Student: The target is the carboxypeptidase regulatory-like domain-containing protein from Pirellulaceae.
Target sequence: MNRIWQSALALSAIACALWCGGCGSSEPPTGQVAGKVTYQGEPVTKGVVTFVNSETGIGASSELDSSGAYRIESVRAGDYQVAIQPPSAPSPEEMAEGAKAEKSPIPAKYHDPQASGLTATVNEGANTADFDVQ
Starting nanobody sequence: QVQLVESGGGLVRTGGSLRLSCAASGSSIRIKSAKWYRQAPGLQREWIATIYSQGIIIYASSVEGRFTGSRENEETVYLYLNNLEPEDTAVYYCEVEDYDDGLYYWGQGTQVTVSS

Computed backbone of the complex, before any changes:
């Protein structure tokens, strides 16, 4: 009687430990990335930041805000080349409100991930990647 | 006026395939780079892929292994949609960078509807 009872308790404890220790994500590791972009020390307040993994062909993209900051909530962990491109064209609604298409405020080499010279490594969890371009 | 025309959308079943095109028909646009976006009703526009001027093509992780971009020439780019799921239902847009003025231009969009 007692040996069966003790075995049941031991199996329960082992199962709990395995579940706690073995509960991992089946999805690829990801991190969040936040940062700022400056050009010669001044915030770049319009544009698109793109992280490119040239080995996999997978990327992640975010628009810059009015402070020159960007944030990407889920980026696969890995090494990236980075491009900073012009802002998207205004929507028709924005054009009616006076918005105009804009050229990039930074040199064209930064528009292309292979030419920019900008890189970042993304790890699981929080990442900061700031770019001060010249 | 600069005109970009997306085409190739339609209704397909889950698991089906479509080829979208984005063409500078009737204009002097020379496509330097192109981006594909999609927007489902009530959601924000989602970036899908970029075809860079140097020939590399980069995809969002949401479409990894299912979508393939290509460039035919300076007037036309494609997006091949494979293994479509109902979640892929959206209006698909191209936004192209013109070589001559360096500005971006949107197409009108093409509807893709994936039924279960």
């Amino acid at each position: 009687m007692n040996r069966i009872w003790q075995s049941a308790l031991a199996l329960s404890a082992i199962a709990c430990a395995l579940w706690c220790g073995g509960c991992g994500s089946s999805e690829p590791p990801t991190g969040q990335v936040a940062g700022k972009v400056t050009y010669q020390g001044e915030p770049v307040t319009k544009g698109v930041v793109t992280f490119v993994n040239s080995e996999t062909g997978i990327g992640a993209s975010s628009e810059l805000d009015s402070s020159g900051a960007y944030r990407i909530e889920s980026v696969r962990a890995g090494d990236y080349q980075v491009a900073i491109q012009p802002p998207s064209a205004p929507s028709p609604e924005e054009m009616a409100e006076g918005a105009k298409a804009e050229k990039s405020p930074i040199p064209a080499k930064y528009h292309d991930p292979q030419a920019s010279g900008l890189t970042a490594t993304v790890n699981e969890g929080a990442n900061t990647a700031d770019f001060d371009v010249q | 006026q600069v005109q970009l025309v997306e085409s190739g959308g339609g209704l397909v079943r889950t698991g089906g395939s479509l080829r979208l095109s984005c063409a500078a028909s009737g204009s002097s646009i020379r496509i330097k780079s192109a981006k594909w976006y999609r927007q489902a009703p009530g959601l924000q526009r989602e970036w899908i892929a970029t075809i860079y001027s140097q020939g590399i093509i980069i995809y969002a992780s949401s479409v990894e292994g299912r979508f393939t971009g290509s460039r035919e020439n300076e007037e036309t780019v494609y997006l091949y949609l494979n293994n479509l799921e109902p979640e892929d239902t959206a209006v698909y847009y191209c936004e192209v960078e013109d070589y001559d003025d360096g500005l971006y231009y949107w197409g009108q969009g093409t509807q893709v509807t994936v039924s279960s």
The structures and the binding effects discussed here all come from computation, not measurement. Does the binder bind the target better with I58→E and Y59→R in CDR2 plus Y104→F in CDR3, counting residues sequentially along the chain?

Tutor: No, much worse, by prediction. In the starting design, binder I58 rests on the target's V52, G57 and I58, while binder Y59 pairs backbone to backbone with the target's G57 and G59. Binder Y104 sits against the target's P86. The candidate has no reliably modelled placement, so its new contacts can't be read. A charged glutamate probably suits the greasy patch under position 58 poorly, but three changes came together and none can be blamed alone. The starting design remains the reference.

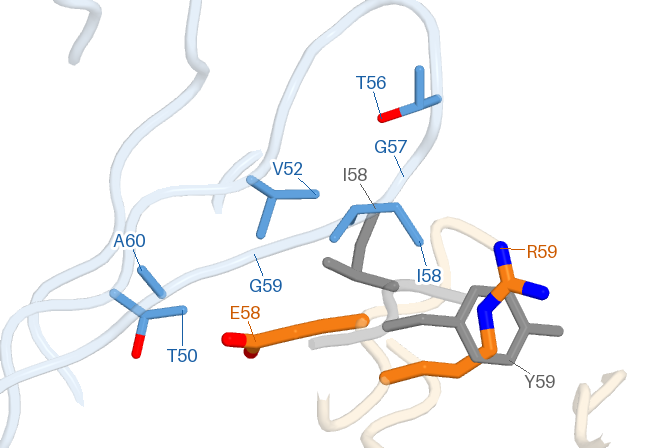
Close-up of I58→E and Y59→R, old side chains gray and new ones orange, with target residues including V52, G57, I58 and G59 in blue. Here and below, any dashes link polar atoms that lie close in one sampled model; a bond that most other predictions lack is treated as absent in the text.

Student: If the binder carried I57→L in CDR2 and Y104→R in CDR3, would its binding to the target get stronger?

Tutor: No, it is predicted to weaken instead. Position 57 only grazes the target's G57 before and after. At 104, the tyrosine's contact with the target's P86 gives way to an arginine lying on the target's A89. Further off, binder W47 loses the target's S61, and binder I58 loses the target's G57 and I58. Arginine is probably a poorer partner than an aromatic ring for that proline, though the pair of changes wasn't separated. The reference is unchanged.

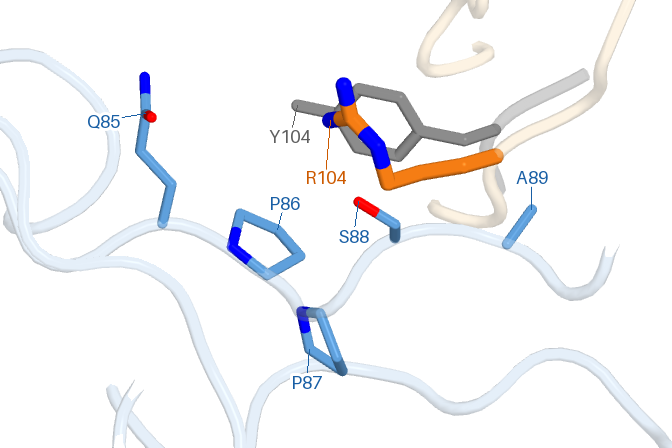
Close-up of Y104→R with the target's Q85, P86, P87, S88 and A89.

Student: Next is a single change in CDR2. Does the Y52→L variant represent an improvement in binding to the target?

Tutor: No; predicted binding is neither better nor worse. Tyrosine and leucine both pack against the target's P113, presumably because either offers a greasy surface to the proline. The model also drops the contacts of binder W47 with the target's S61 and of binder I58 with the target's G57 and I58, and the contacts don't explain why that costs nothing. The starting design stays as the reference.

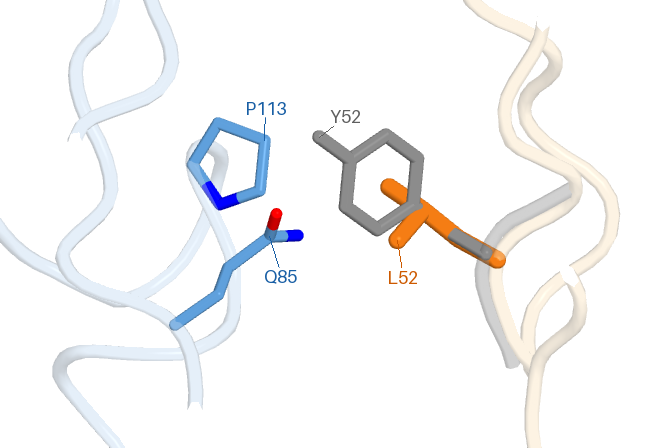
Close-up of Y52→L, the old binder laid onto the new pose, with the target's Q85 and P113.

Student: Does putting Y52→Q and Y59→F into CDR2 sacrifice binding strength?

Tutor: Yes, a great deal of strength is predicted to be sacrificed. The old Y52 covers the target's P113, and Y59 holds the target's G57 and G59 through its backbone. The model can't settle on a placement for this candidate, so what replaces those contacts is unknown. Polar glutamine may be a weak substitute for a ring against proline, but the two changes are not separated. The reference stands.

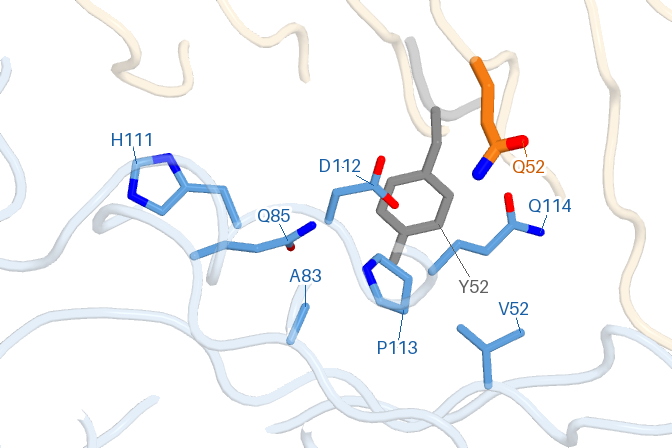
Close-up of Y52→Q with target residues including Q85, D112, P113 and Q114.

Student: Does the binder bind the target better with L103→P in CDR3?

Tutor: No, worse, according to the prediction. Leucine 103 packs on the target's A101 and K103; the proline keeps no lasting contact with the target. The likely reason is simply the loss of leucine's larger greasy side chain from that spot. This was the only change, so the drop belongs to it. The reference is still the starting design.

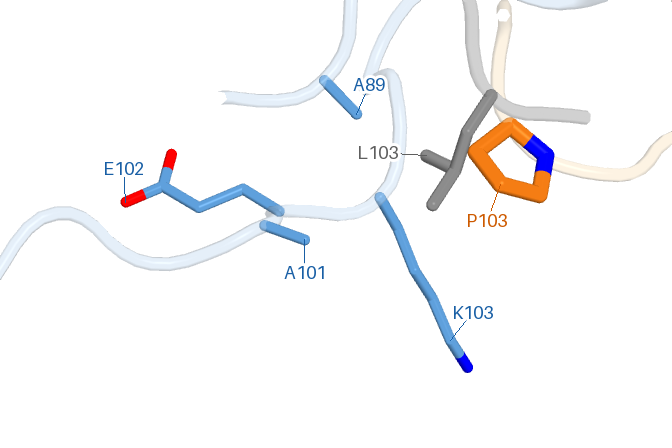
Close-up of L103→P with the target's A89, A101, E102 and K103.

Student: Back to position 52. If the binder carried Y52→R, would its binding to the target get stronger?

Tutor: No, it is expected to weaken severely. The tyrosine's hold on the target's P113 is replaced by nothing readable, since the model finds no trustworthy placement. Here the change stands alone, so position 52 itself evidently tolerates arginine badly. A charged side chain in place of an aromatic one is the probable problem. The reference doesn't move.

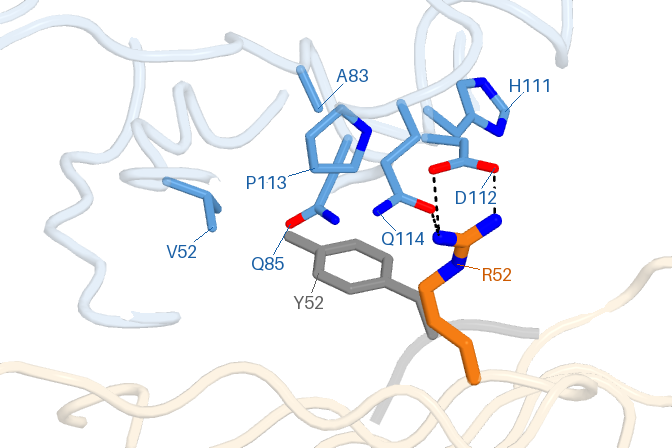
Close-up of Y52→R with target residues including Q85, H111, D112 and P113.

Student: Does the variant with I56→L and I58→A, both in CDR2, represent an improvement in binding to the target?

Tutor: Yes, a large predicted improvement. The old I56 touches only the target's Q114. L56 packs on the target's V52, P113 and Q114, and its backbone hydrogen-bonds to Q114. A58 keeps V52 but gives up the target's G57 and I58. Nearby, binder S53 gains hydrogen bonds to the target's D112 through both backbone and side chain, and binder Y52 now reaches D112 too; W47 loses S61. Perhaps the smaller alanine lets the loop settle closer, but the pair shares the credit. Both changes carry forward in the new reference.

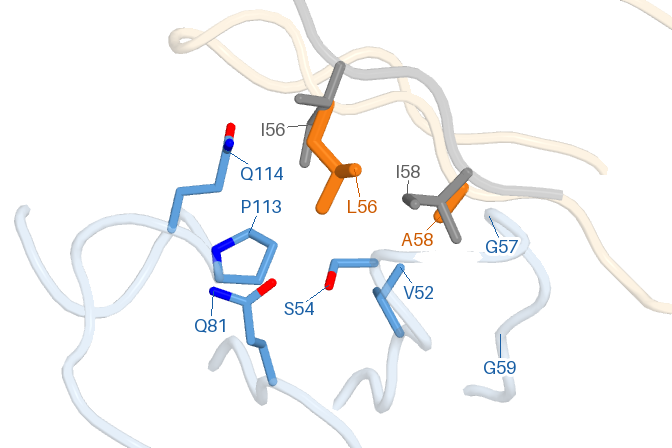
Close-up of I56→L and I58→A with target residues including V52, G57, P113 and Q114.

Student: On that new reference, does combining S33→E in CDR1, Y52→R in CDR2 and E97→R in CDR3 sacrifice binding strength?

Tutor: Yes, much of it, the prediction says. Before the change, S33 just brushes the target's Q85, Y52 packs on the target's D112 and P113, and E97 hydrogen-bonds to the target's H111. Afterwards no dependable placement emerges. Arginine at 52 also did badly alone in the earlier background, so it may contribute here, but the shares of the other two are unknown. The reference keeps L56 and A58 and gains nothing.

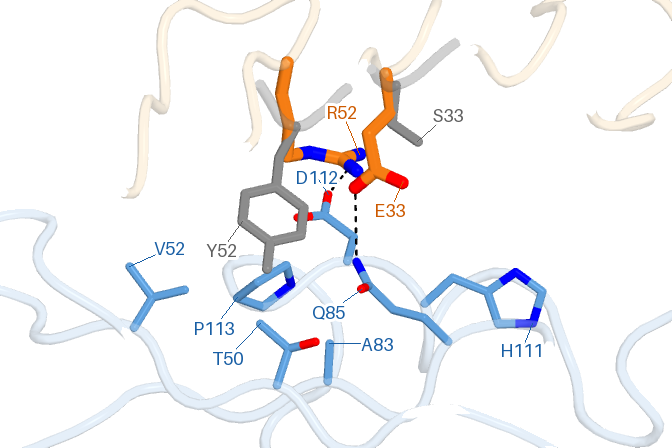
Close-up of S33→E and Y52→R with target residues including Q85, H111, D112 and P113.

Student: Does the binder bind the target better with Q54→K in CDR2?

Tutor: No, about the same, as predicted. The backbone hydrogen bond from position 54 to the target's D112 survives, as does the packing there. The lysine also reaches the target's Q114 and A115, and binder L103 picks up A101. The contacts don't show why these extras add no strength. The reference keeps Q54.

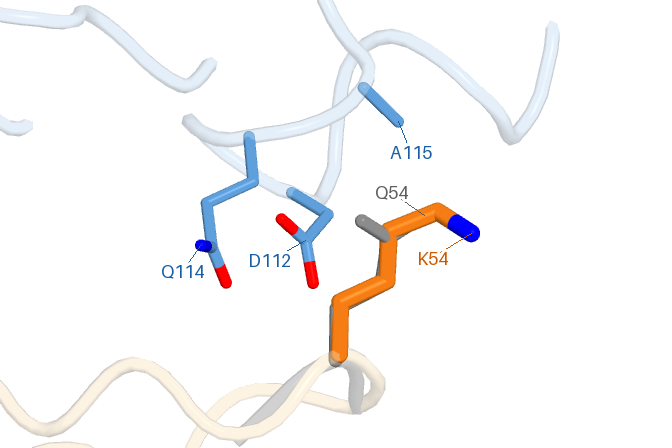
Close-up of Q54→K with the target's D112, Q114 and A115.

Student: Now three in CDR3. If the binder carried E97→L, L103→I and Y104→W, would its binding to the target get stronger?

Tutor: Yes, it is predicted to get stronger. L97 trades a hydrogen bond to the target's H111 for packing on P86, while binder K32 takes up a bond to H111. I103 extends from the target's K103 to A101 and E102 as well. W104 covers the target's Q85, P86, S88 and A89, and its side chain bonds to the backbone of P86; Y104 had packed on P86 and A89 and bonded to Q85. The larger aromatic surface probably helps, but the credit is shared. All three changes join the reference.

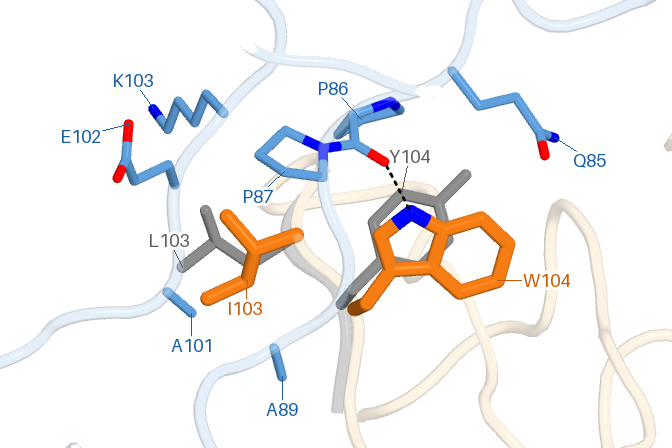
Close-up of L103→I and Y104→W with target residues including Q85, P86, A101 and K103.

Student: Does the variant with Y52→S and Y59→V in CDR2 represent an improvement in binding to the target?

Tutor: No, a predicted regression. In this reference Y52 spans the target's A83, Q85, D112 and P113. S52 keeps only P113 and adds a hydrogen bond to Q114. V59 retains the backbone pairing with G57 and G59 but loses its packing on G57. Binder K32 lets go of H111, S33 of Q85, and the backbone of Q54 of D112. Serine is probably too small to fill the tyrosine's place, though V59 may matter too. The reference holds.

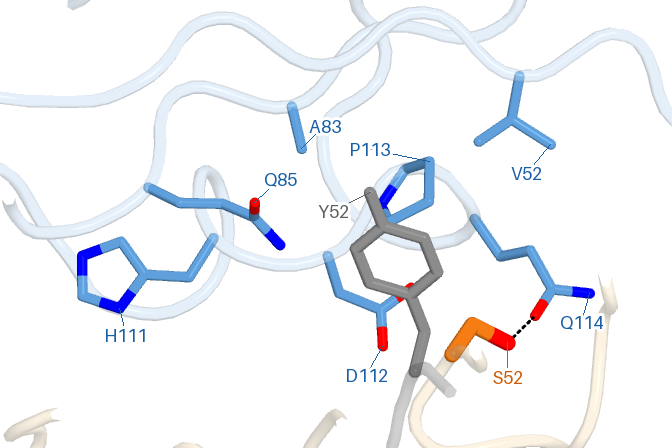
Close-up of Y52→S with target residues including A83, Q85, P113 and Q114.

Student: Does Y52→F, on its own, sacrifice binding strength?

Tutor: No, predicted strength improves. F52 keeps the target's A83, Q85, D112 and P113 and adds T50. Binder K35 gains a hydrogen bond to the target's S88, and W47 packs on A60 and S61. The inference is that this pocket rewards the greasy ring and has little need of tyrosine's hydroxyl. F52 enters the reference, alongside the five changes already carried.

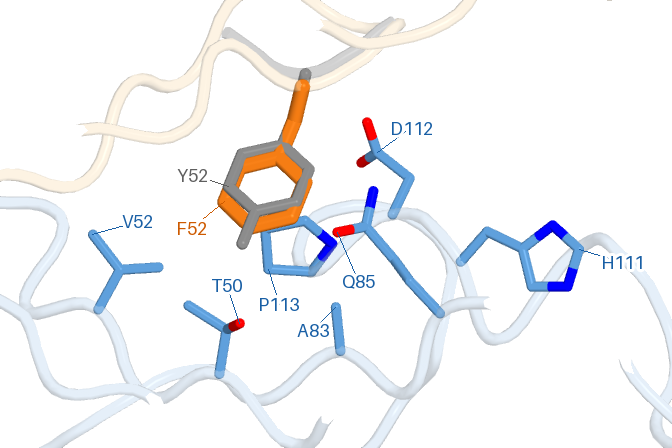
Close-up of Y52→F with target residues including T50, A83, Q85 and P113.

Student: Does the binder bind the target better with F52→Q and G55→N in CDR2?

Tutor: No, far worse, on the model's reckoning. Q52 keeps P113 but loses the target's T50, A83, Q85 and D112. Position 55, which only skims the target's Q114, loses even that. Binder K32, S33 and K35 also drop bonds to H111, Q85 and S88, although K35 finds Q85 instead. Swapping a greasy ring for a polar chain likely hurts, but N55's share is unresolved. The reference is unchanged.

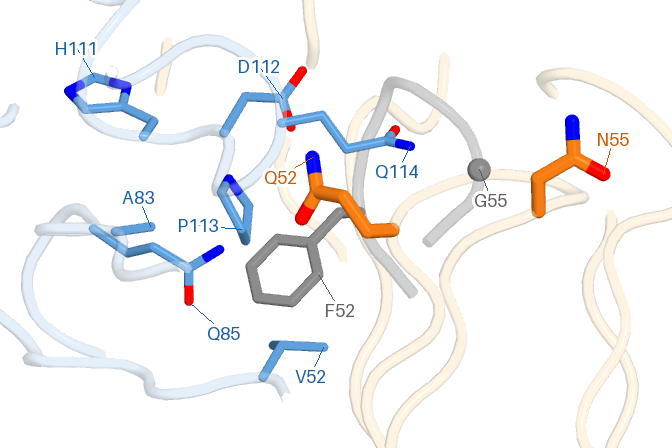
Close-up of F52→Q and G55→N with target residues including A83, Q85, P113 and Q114.

Student: If the binder carried F52→Y, G55→Q and, in CDR3, I103→R, would its binding to the target get stronger?

Tutor: No, it is predicted to weaken greatly. Y52 touches only the target's A83 and P113, and Q55 holds nothing steadily. R103 bonds to the backbone of the target's A101 and packs on A101 and K103, but its positive charge lies close to that of K103. This repulsion is a plausible cost, not an isolated one. The reference retains F52, G55 and I103.

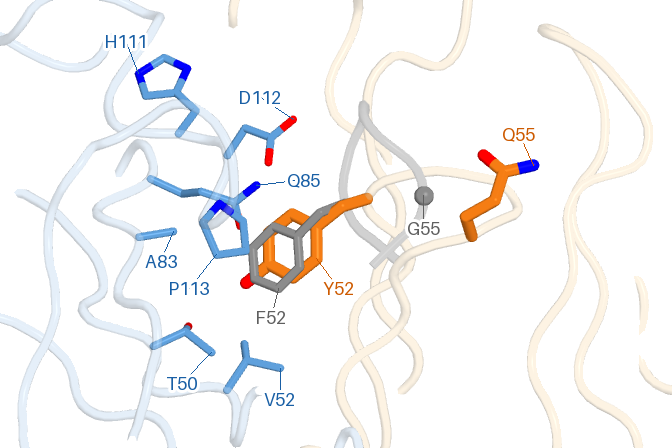
Close-up of F52→Y and G55→Q with target residues including T50, A83, D112 and P113.

Student: Does the variant with Y59→F in CDR2 and I103→V in CDR3 represent an improvement in binding to the target?

Tutor: No; predicted binding is neither better nor worse. F59 keeps the backbone pairing with the target's G57 and G59 but not the packing on G57. V103 still covers the target's A101, E102 and K103, as one might expect from a similar greasy side chain. Binder Y37 loses its bond to S88 without a visible penalty. The reference stays put.

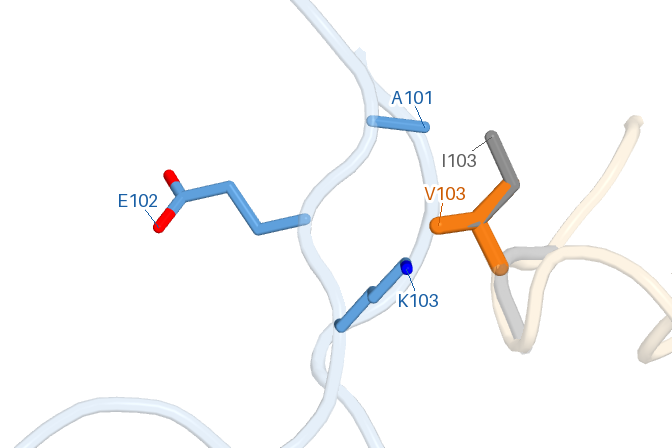
Close-up of I103→V with the target's A101, E102 and K103.

Student: Does combining K32→S in CDR1 with L56→I and Y59→E in CDR2 sacrifice binding strength?

Tutor: Yes, some strength is predicted to be sacrificed. S32 loses the lysine's hydrogen bond to the target's H111, probably because it is much shorter. I56 keeps V52, P113 and Q114 but loses S54 and the backbone bond to Q114. E59 keeps its backbone pairing but not the packing on G57. Which change matters most can't be told. The reference is not replaced.

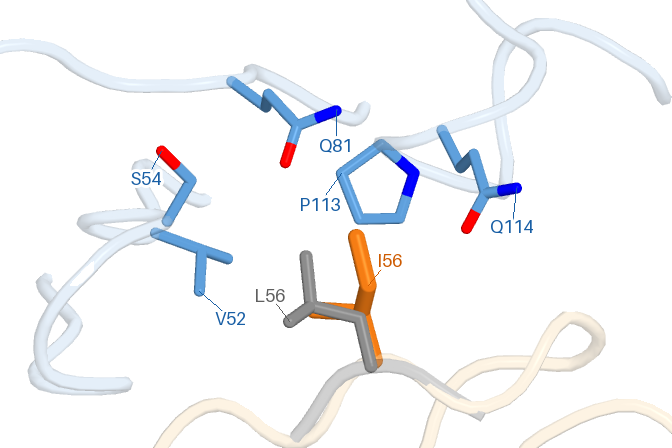
Close-up of L56→I with target residues including V52, S54, P113 and Q114.

Student: So which design finishes best?

Tutor: The reference that gained F52. It carries Y52→F, I56→L, I58→A, E97→L, L103→I and Y104→W, and is predicted to bind far better than the starting design.
Final sequence: QVQLVESGGGLVRTGGSLRLSCAASGSSIRIKSAKWYRQAPGLQREWIATIFSQGLIAYASSVEGRFTGSRENEETVYLYLNNLEPEDTAVYYCEVLDYDDGIWYWGQGTQVTVSS

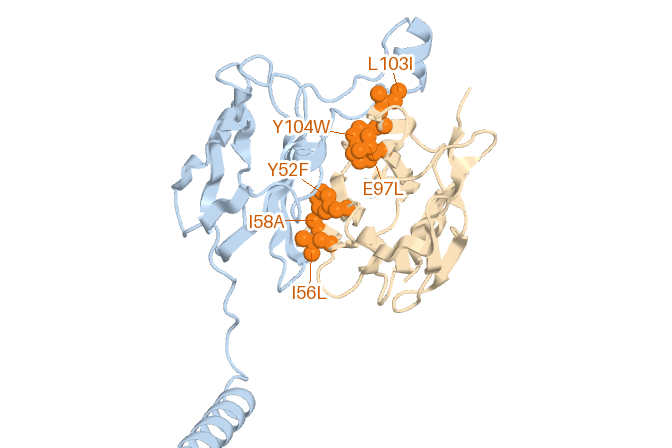
The whole final complex, target pale blue and binder pale orange, with the side chains that differ from the start as orange spheres.

Student: What does this target want from a binder?

Tutor: The predictions favor a greasy aromatic at 52, over the target's A83, Q85 and P113. Phenylalanine does best; leucine merely matched tyrosine in the starting design. Avoid arginine there, and be wary of glutamine and serine, which fared badly only in company.

They favor leucine at 56 with a small alanine at 58, a pair never split. At 103, a greasy side chain such as isoleucine or valine suits the target's A101 to K103 stretch; proline loses it, and arginine appeared only in a much weaker combination. Tryptophan at 104 and leucine at 97 suit the P86 region, though they arrived together with I103.

Position 59 works largely through its backbone: phenylalanine looks tolerable, while arginine, valine and glutamate appeared only in weaker combinations. Position 54 accepts lysine without gain. Keeping K32 near the target's H111 and glycine at 55 is the cautious choice, since their replacements were never tested alone.